Editing an antibody Fv against a TraR/DksA family regulator

The starting design is an antibody Fv modelled against a TraR/DksA family transcriptional regulator from Desulfovibrionaceae. All structures and binding effects here come from computation, not laboratory measurement.

Target: MNDADRDRMKRCLAEEMERCRAEIARLETTADPVAVDSAVGRLSRMDTLVNQGVSGQSLSKARRRLLLLDRALRNADYPGFGECVECGNPIPVKRLLLVPETEYCVHCAPE

Starting design: VH: QVQLVQSGAEVAKPGTSVKLSCKASGYIFTKFNMQWVKQRPGQGLEWIGTIDLKDGSTGYAQKFQGKATLTADKSSKTVYMHLSSLASEDSAVYYCARDRILPGSGMAYWGQGTSVTVSS VL: DIVMTQSHLSMSTSLGDPVSITCKASQDVGSELAWYQQKPGQSPRRLIYSELPRDIGVPDRFTGSGAGTDFTFTISSVQAEDLAVYYCQQDYSDPLTFGGGTKLEIK

In silico complex, binder last:
Amino acid sequence: MNDADRDRMKRCLAEEMERCRAEIARLETTADPVAVDSAVGRLSRMDTLVNQGVSGQSLSKARRRLLLLDRALRNADYPGFGECVECGNPIPVKRLLLVPETEYCVHCAPE
Amino acid sequence: QVQLVQSGAEVAKPGTSVKLSCKASGYIFTKFNMQWVKQRPGQGLEWIGTIDLKDGSTGYAQKFQGKATLTADKSSKTVYMHLSSLASEDSAVYYCARDRILPGSGMAYWGQGTSVTVSS
Amino acid sequence: DIVMTQSHLSMSTSLGDPVSITCKASQDVGSELAWYQQKPGQSPRRLIYSELPRDIGVPDRFTGSGAGTDFTFTISSVQAEDLAVYYCQQDYSDPLTFGGGTKLEIK
Repeated sequence: MNDADRDRMKRCLAEEMERCRAEIARLETTADPVAVDSAVGRLSRMDTLVNQGVSGQSLSKARRRLLLLDRALRNADYPGFGECVECGNPIPVKRLLLVPETEYCVHCAPE
Repeated sequence: QVQLVQSGAEVAKPGTSVKLSCKASGYIFTKFNMQWVKQRPGQGLEWIGTIDLKDGSTGYAQKFQGKATLTADKSSKTVYMHLSSLASEDSAVYYCARDRILPGSGMAYWGQGTSVTVSS
Repeated sequence: DIVMTQSHLSMSTSLGDPVSITCKASQDVGSELAWYQQKPGQSPRRLIYSELPRDIGVPDRFTGSGAGTDFTFTISSVQAEDLAVYYCQQDYSDPLTFGGGTKLEIK
């Protein structure tokens, strides 16, 4: 990876980390227990519990993404940065700009 | 997919030497380092050394300097470990393991191990 | 050399119970630590590395925590297939060093 693309990826990673931190803060507010209003009843409480479960899963995914982004930024100056950890082939910069935390090329990606 | 296939079990007499192999497939051989790890029967894991497959440079734990020598053949994608002056404490299973291309990753892929038995 | 110490040589637990295995480094290794599982007769398998929660295909019940010198590996609900020896390993500086291992036994 050339110096220009490396600097571009460093900026992209820093920006995505800030967005991810903001998303985590937002989800932490949504994940707070909703005060139970006994006038609403059991079915409304069920809907609230489902929404809290979805927010918890989203929060877990966002926290995991932040760890991966941080690791990518810490490794951005290492010669192997931008290379697939499975096969060693370069990850295209266009893919890195879309999924900057990825360590896999499209052919080796698990999904 | 990444595979590390190691050579078969060895039985050797004290004072002789043995050369173990580890054949790699499923990735760009020269992009990764290869680690070697020793495990005596019923014991823990012990790092022997590393070989950088781009330039052939090596590093060893002090205990294995002079005991182990790592080499590679890029054309066959094979790493070799030579163990010299075999003694009973060299009886162990020896693993090759590939690190990831980035630091701080540990060893993601391991060979099946090669048993070395040193007996008179 | 960085000495990695796992204070328990073995631990017994019941199915479904949580268990935690500790690892101490003789000096600061940052987050450069990996955890391995070795089942009887098998090669080691990396489960966790560099503060990341899990490798691909590793069940959610396995987690790692800590930084610097004190690290913990946790299985939230032990399953029968978790019978193994668990090793920590620092990847901060050469020579790479492993903890002595902790054998997990299922009652």

Numbering runs sequentially along each chain. Antibody residues are marked heavy or light; unmarked residues belong to the target. Heavy CDR-H1 and CDR-H3 lie against the target loops from Tyr78 to Asn89, while light CDR-L2 rests along the helix bearing Arg64, Leu67, Leu68 and Arg71. Each variant is compared with the parent sequence, the best design so far.

1. Q: Heavy Lys54 has no steady contact; heavy Arg100 touches Val85 and pairs with Glu103, but lies near Arg71. Are heavy K54S and R100F predicted to strengthen binding?
A: No, it stays roughly where it was. Heavy Ser54 is idle too, while heavy Phe100 lies against Gly80 and Glu83 through Val85. New packing and less repulsion may offset the lost salt bridge.

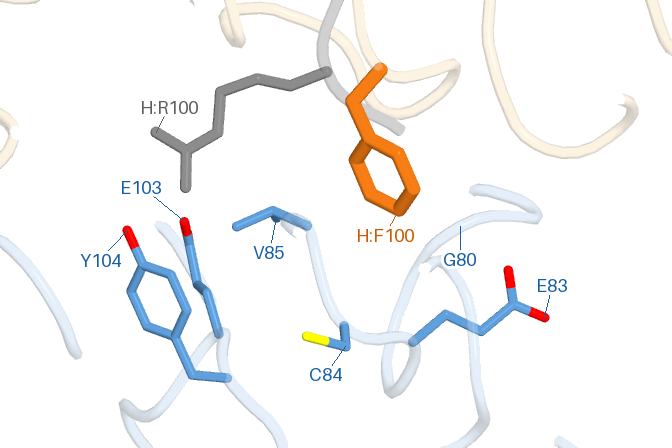
Heavy R100F near Glu83, Val85 and Glu103, with the old side chain gray, the new one orange and target residues blue. Here and below, any dashes link polar atoms that lie close in one sampled model; only those that persist from model to model count as bonds in the text.

2. Q: Heavy Tyr27 rests on Cys87. Is complex formation favoured or disfavoured by heavy Y27F?
A: Neither, the prediction says. Phenylalanine keeps that contact, so the hydroxyl seems dispensable.

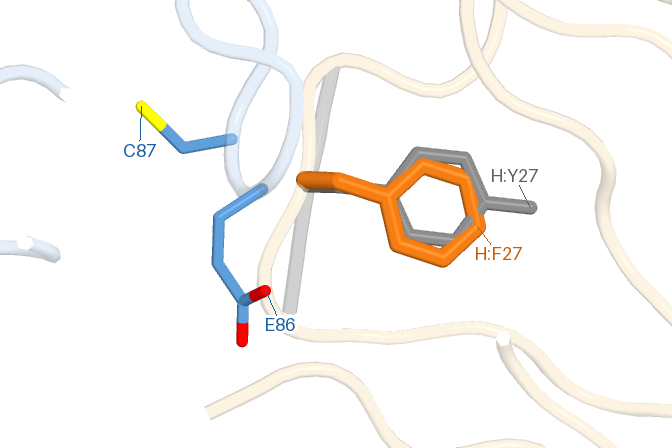
Heavy Y27F beside Glu86 and Cys87.

3. Q: Heavy Arg100 pairs with Glu103, heavy Ile101 touches Gly80, Glu83 and Val85, and light Ser50 hydrogen-bonds to Arg71. Would heavy R100F, heavy I101P and light S50D be a step backward?
A: No, a predicted step forward, and this becomes the parent sequence. Heavy Phe100 covers Glu83 through Val85, heavy Pro101 only grazes the target, and the heavy Pro103 backbone bonds to Arg71. Light Asp50 forms salt bridges with Arg71 and Arg74. An acid plausibly suits this basic helix face, though no edit is isolated.

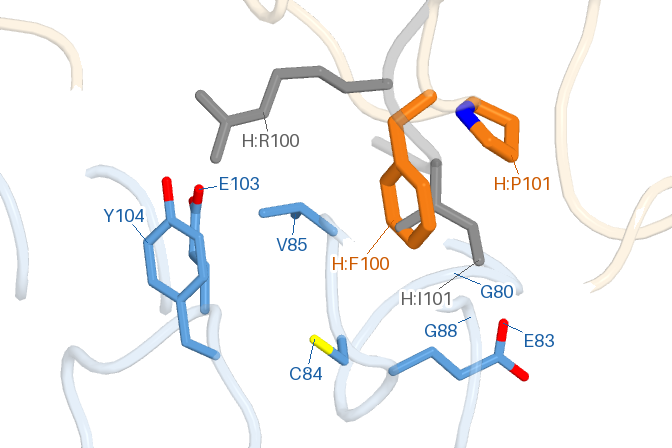
Heavy R100F and I101P near Gly80, Glu83, Cys84 and Val85.

4. Q: Light Asp55 has no steady contact. Does the light D55A variant bind less well than the parent sequence?
A: No, about as well in the model. Alanine also stays clear of the target, which probably explains the indifference.

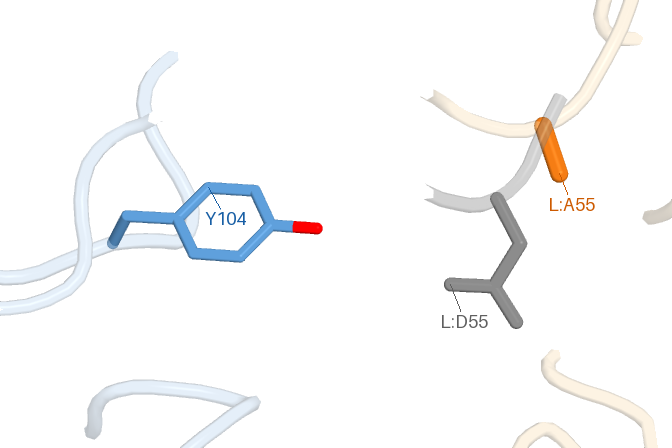
Light D55A near Tyr104.

5. Q: Light Ile56 sits against Tyr104 and Pro110. Is the light I56L variant predicted to bind more strongly?
A: No, it appears comparable. Leucine keeps only Pro110, while light Tyr49 gains a hydrogen bond to Glu103. The Tyr104 contact seems expendable.

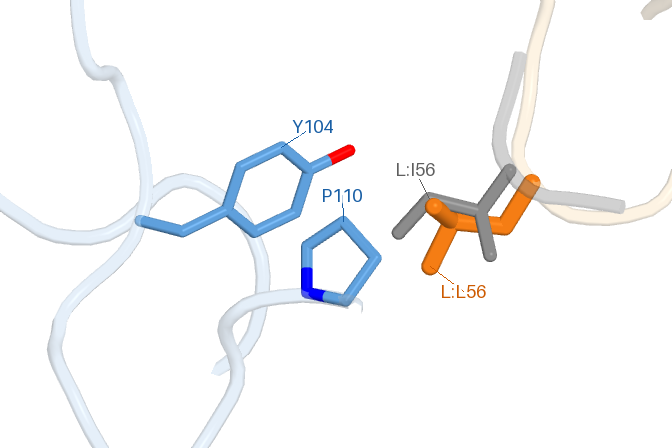
Light I56L with Tyr104 and Pro110.

6. Q: Heavy Tyr27 rests on Cys87, and heavy Pro101 skims Tyr78 and Gly80. Do heavy Y27R and P101I strengthen the antibody's hold?
A: No, predicted binding gets much weaker. Heavy Ile101 reaches Gly80 and Gly88, but heavy Arg27 hardly meets the target. Heavy Ile28 loses its backbone bond to Cys87, and heavy Phe32 leaves Val85 and Gly88. Losing the ring may unseat CDR-H1, although either edit could contribute.

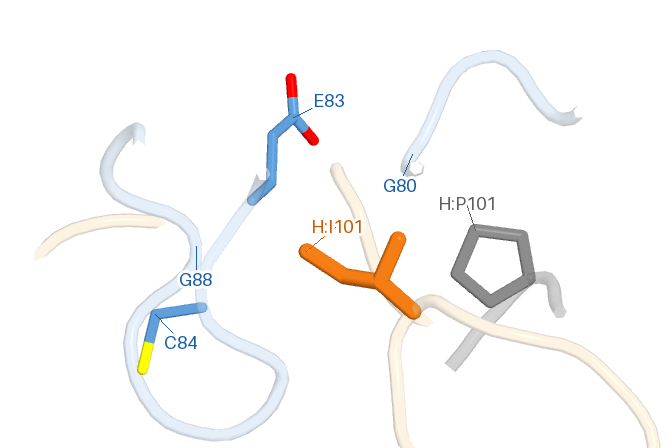
Heavy P101I near Gly80, Glu83 and Gly88.

7. Q: Heavy Phe32 covers Val85, Cys87 and Gly88; light Asp50 pairs with Arg71 and Arg74; light Ile56 touches Tyr104 and Pro110. Do heavy F32N, light D50N and light I56P favour or disfavour complex formation?
A: They are predicted to disfavour it. Light Pro56 keeps both partners, but neither asparagine makes steady contact. The missing ring and missing charge are both plausible causes.

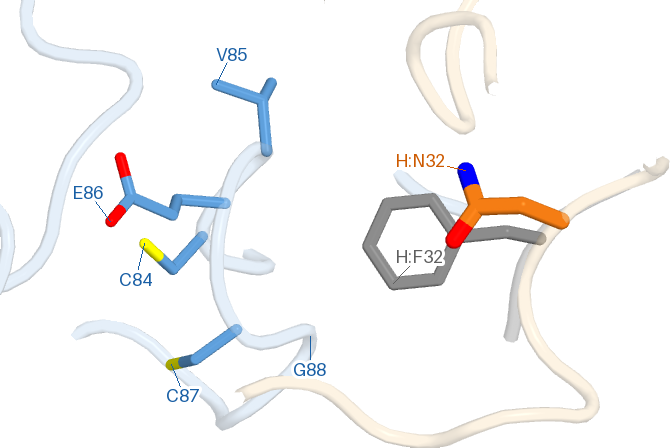
Heavy F32N beside Val85, Cys87 and Gly88.

8. Q: Heavy Ser105 hydrogen-bonds to Arg71. Would heavy S105D be a step backward?
A: Yes, modelled binding worsens. Aspartate forms a salt bridge with Arg71, but the heavy Pro103 backbone loses its bond to that arginine. With light Asp50 already there, another acid may disturb more than it adds.

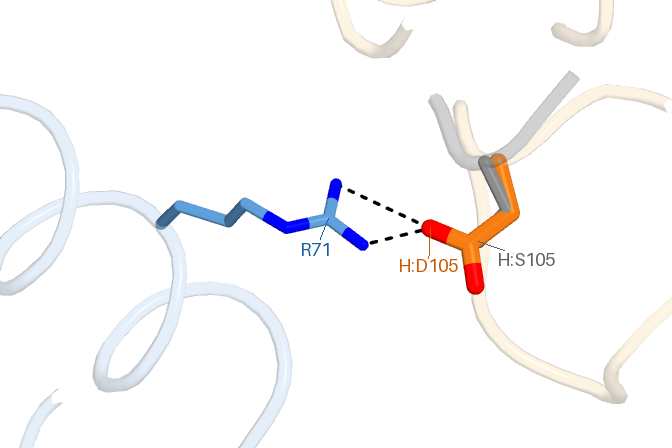
Heavy S105D beside Arg71.

9. Q: Light Ser31 brushes Arg74, and light Tyr92 has no steady contact. Does the variant with light S31K and Y92K bind less well?
A: No, it is predicted to bind better and becomes the parent sequence. Light Lys31 pairs with Asp70 despite lying near positive Arg74, while light Lys92 finds no steady partner. The salt bridge may help, but the edits are not separated.

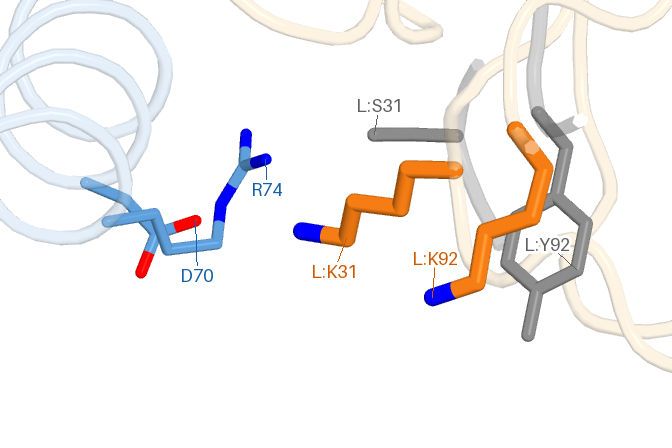
Light S31K and Y92K with Asp70 and Arg74.

10. Q: Heavy Lys31 pairs with Glu83, heavy Phe32 covers Val85, Cys87 and Gly88, and heavy Pro103 touches Tyr78 and bonds to Arg71. Are heavy K31S, F32V and P103N predicted to give stronger binding?
A: No, it appears far weaker, and the model finds no reliable placement. Removing a charge, a ring and a loop-stiffening proline together may leave too little support.

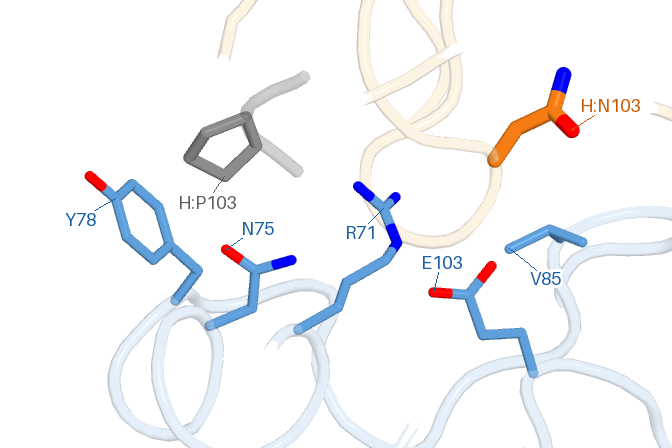
Heavy P103N laid onto the earlier design's pose, near Arg71, Asn75 and Tyr78.

11. Q: Light Ile56 touches Tyr104 and Pro110. Does light I56T strengthen the hold?
A: No, predicted binding stays about level. Threonine, like leucine, keeps Pro110 alone, suggesting a tolerant position.

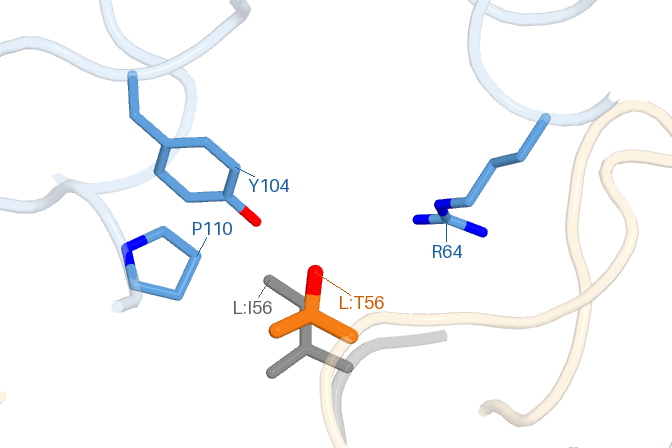
Light I56T with Tyr104 and Pro110.

12. Q: Heavy Arg98 bonds to the backbone of Val85 and Glu86, heavy Pro103 meets Arg71 and Tyr78, and light Pro53 touches Arg64 and Leu67. Is complex formation favoured or disfavoured by heavy R98Y, heavy P103Q and light P53D?
A: Strongly disfavoured in the prediction, with no trustworthy arrangement of the complex. Tyrosine probably cannot reproduce arginine's backbone bonds, and both proline replacements may loosen their loops.

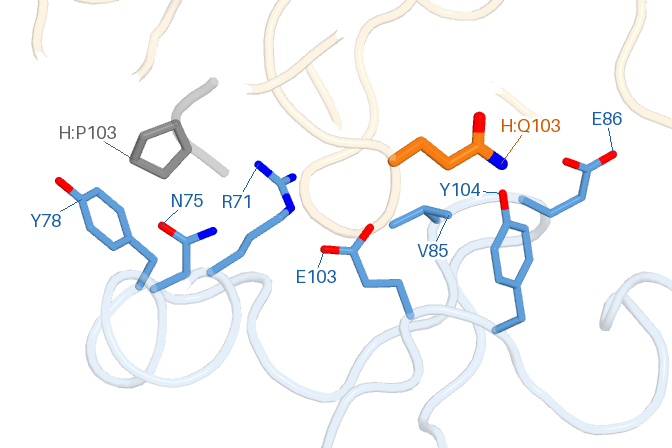
Heavy P103Q laid onto the earlier design's pose, near Arg71, Asn75 and Tyr78.

13. Q: Heavy Ile28 bonds backbone to backbone with Cys87 and touches Gly88 and Asn89. Would heavy I28P be a step backward?
A: Yes, a large one by prediction. Proline merely rests on Cys87, and heavy Val2 leaves Glu86. Proline has no amide hydrogen to donate, which likely explains the vanished bond and much of the loss.

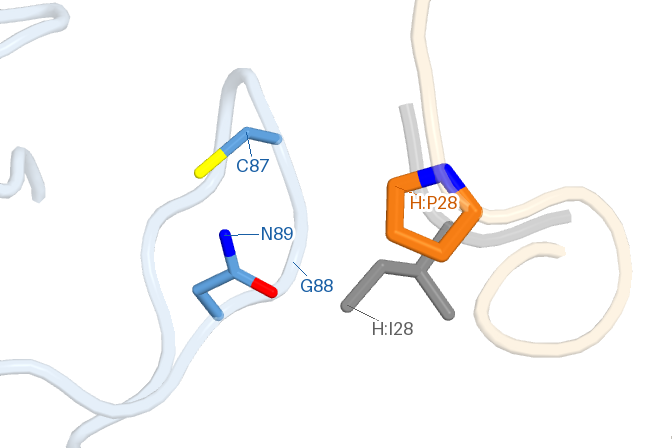
Heavy I28P beside Cys87, Gly88 and Asn89.

14. Q: Heavy Phe100 covers Glu83, Cys84 and Val85. Does the heavy F100L variant bind less well?
A: No, about as well in the model. Leucine retains only Val85, so the ring's wider reach seems unnecessary.

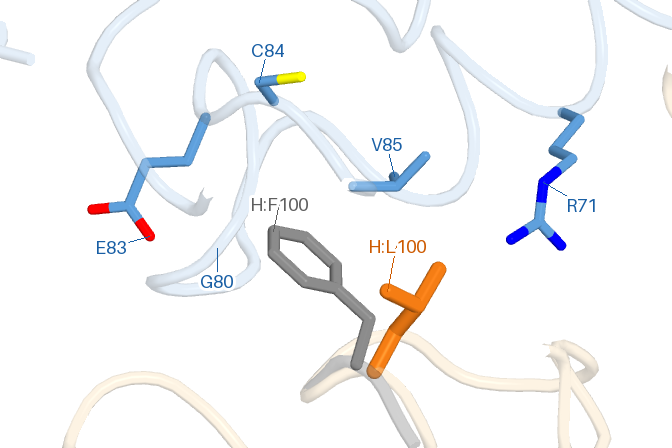
Heavy F100L near Glu83, Cys84 and Val85.

15. Q: Heavy Pro101 grazes Tyr78 and Gly80, and heavy Leu102 touches both, plus Asn75. Are heavy P101Y and L102Y predicted to bind the target more strongly?
A: No, the variant appears comparable. Heavy Tyr101 settles on Tyr78 and Gly80, and heavy Tyr102 extends to Arg71, Phe81, Val85 and Glu103. However, heavy Phe100 leaves Glu83 and Cys84, and heavy Pro103 loses its Arg71 bond. Gains and losses may cancel.

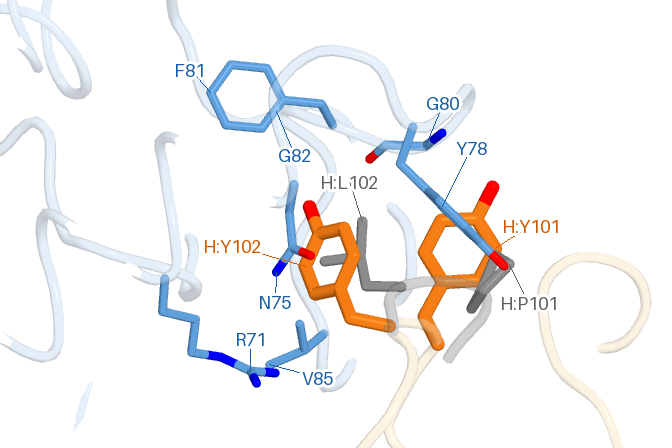
Heavy P101Y and L102Y near Asn75, Tyr78, Gly80 and Phe81.

16. Q: Heavy Arg98 holds the backbone of Val85 and Glu86, and heavy Leu102 touches Asn75, Tyr78 and Gly80. Do heavy R98P and L102K strengthen binding?
A: No, predicted binding falls sharply, and the antibody's position becomes uncertain. Proline cannot supply arginine's hydrogen bonds, and lysine brings positive charge toward Arg71; either could be responsible.

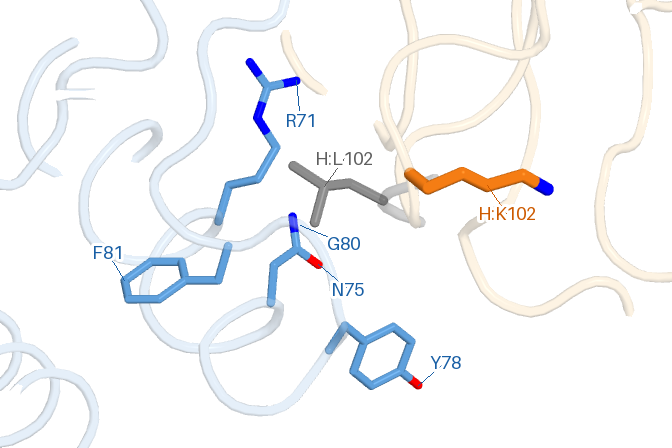
Heavy L102K near Arg71, Asn75 and Tyr78.

17. Q: Light Leu52 lies on Leu67 and Leu68. Does light L52K favour or disfavour complex formation?
A: It is predicted to favour it, giving a new parent sequence. Lysine keeps Leu67, light Pro53 shifts onto Leu68, and heavy Pro103 gains Asn75, while heavy Tyr109 loses its bond to Glu86. These contacts do not clearly explain the gain.

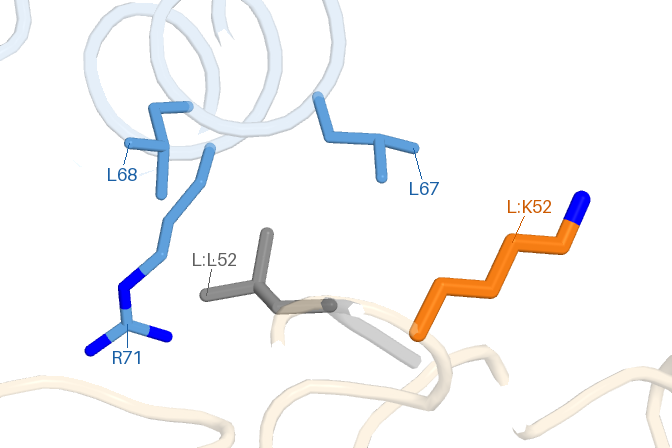
Light L52K beside Leu67, Leu68 and Arg71.

18. Q: The heavy Gly104 backbone bonds to Arg71, and light Asp50 pairs with Arg71 and Arg74. Would heavy G104L and light D50L be a step backward?
A: Yes, modelled binding worsens greatly, with no dependable placement. Leucine cannot form salt bridges, and bulk in place of glycine may distort the loop around Arg71.

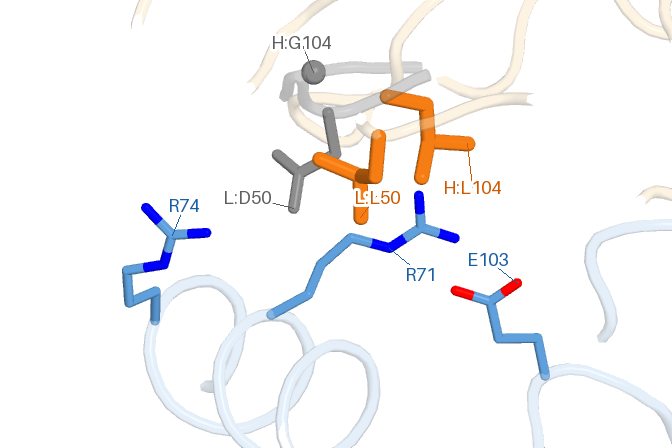
Heavy G104L and light D50L near Arg71, Arg74 and Glu103.

The best design is variant 17, carrying heavy R100F and I101P with light S31K, S50D, L52K and Y92K. It is predicted to bind far better than the start, with a confidently modelled interface.

Final design: VH: QVQLVQSGAEVAKPGTSVKLSCKASGYIFTKFNMQWVKQRPGQGLEWIGTIDLKDGSTGYAQKFQGKATLTADKSSKTVYMHLSSLASEDSAVYYCARDFPLPGSGMAYWGQGTSVTVSS VL: DIVMTQSHLSMSTSLGDPVSITCKASQDVGKELAWYQQKPGQSPRRLIYDEKPRDIGVPDRFTGSGAGTDFTFTISSVQAEDLAVYYCQQDKSDPLTFGGGTKLEIK

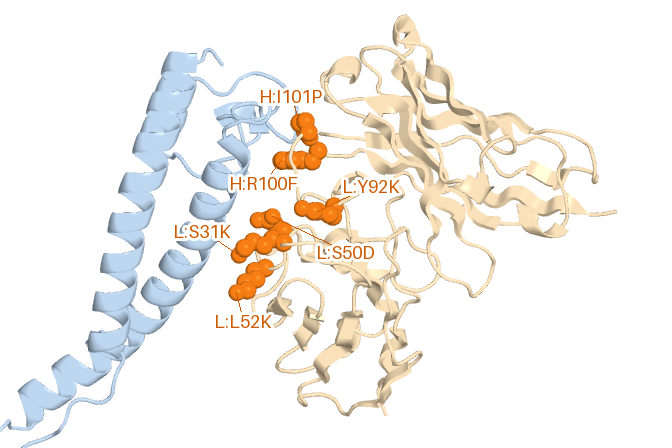
The final complex, with the target pale blue, the antibody pale orange and side chains that differ from the start as orange spheres.

What does this target want? Along Glu83 to Asn89, the predictions favour backbone hydrogen bonds from heavy Ile28 and Arg98, aromatic rings at heavy 27 and 32, and heavy Lys31 opposite Glu83. Around Arg71 and Arg74, they favour an acid at light 50, with heavy Pro103, Gly104 and Ser105 hydrogen-bonding to Arg71. Many of these preferences are inferred from combined edits.

Lysine at light 52 is favoured on its own. Lysines at light 31 and 92 are supported only together, and the Asp70 salt bridge is absent from the final model. Heavy 100 accepts phenylalanine or leucine against Val85, while light 55 and 56 tolerate the changes tried.

The predictions argue against proline at heavy 28, aspartate at heavy 105, and combinations that replace heavy Arg98, heavy Pro103, light Asp50 or the CDR-H1 rings with unlike side chains. Extra bulk or another salt bridge need not help when it costs a backbone hydrogen bond.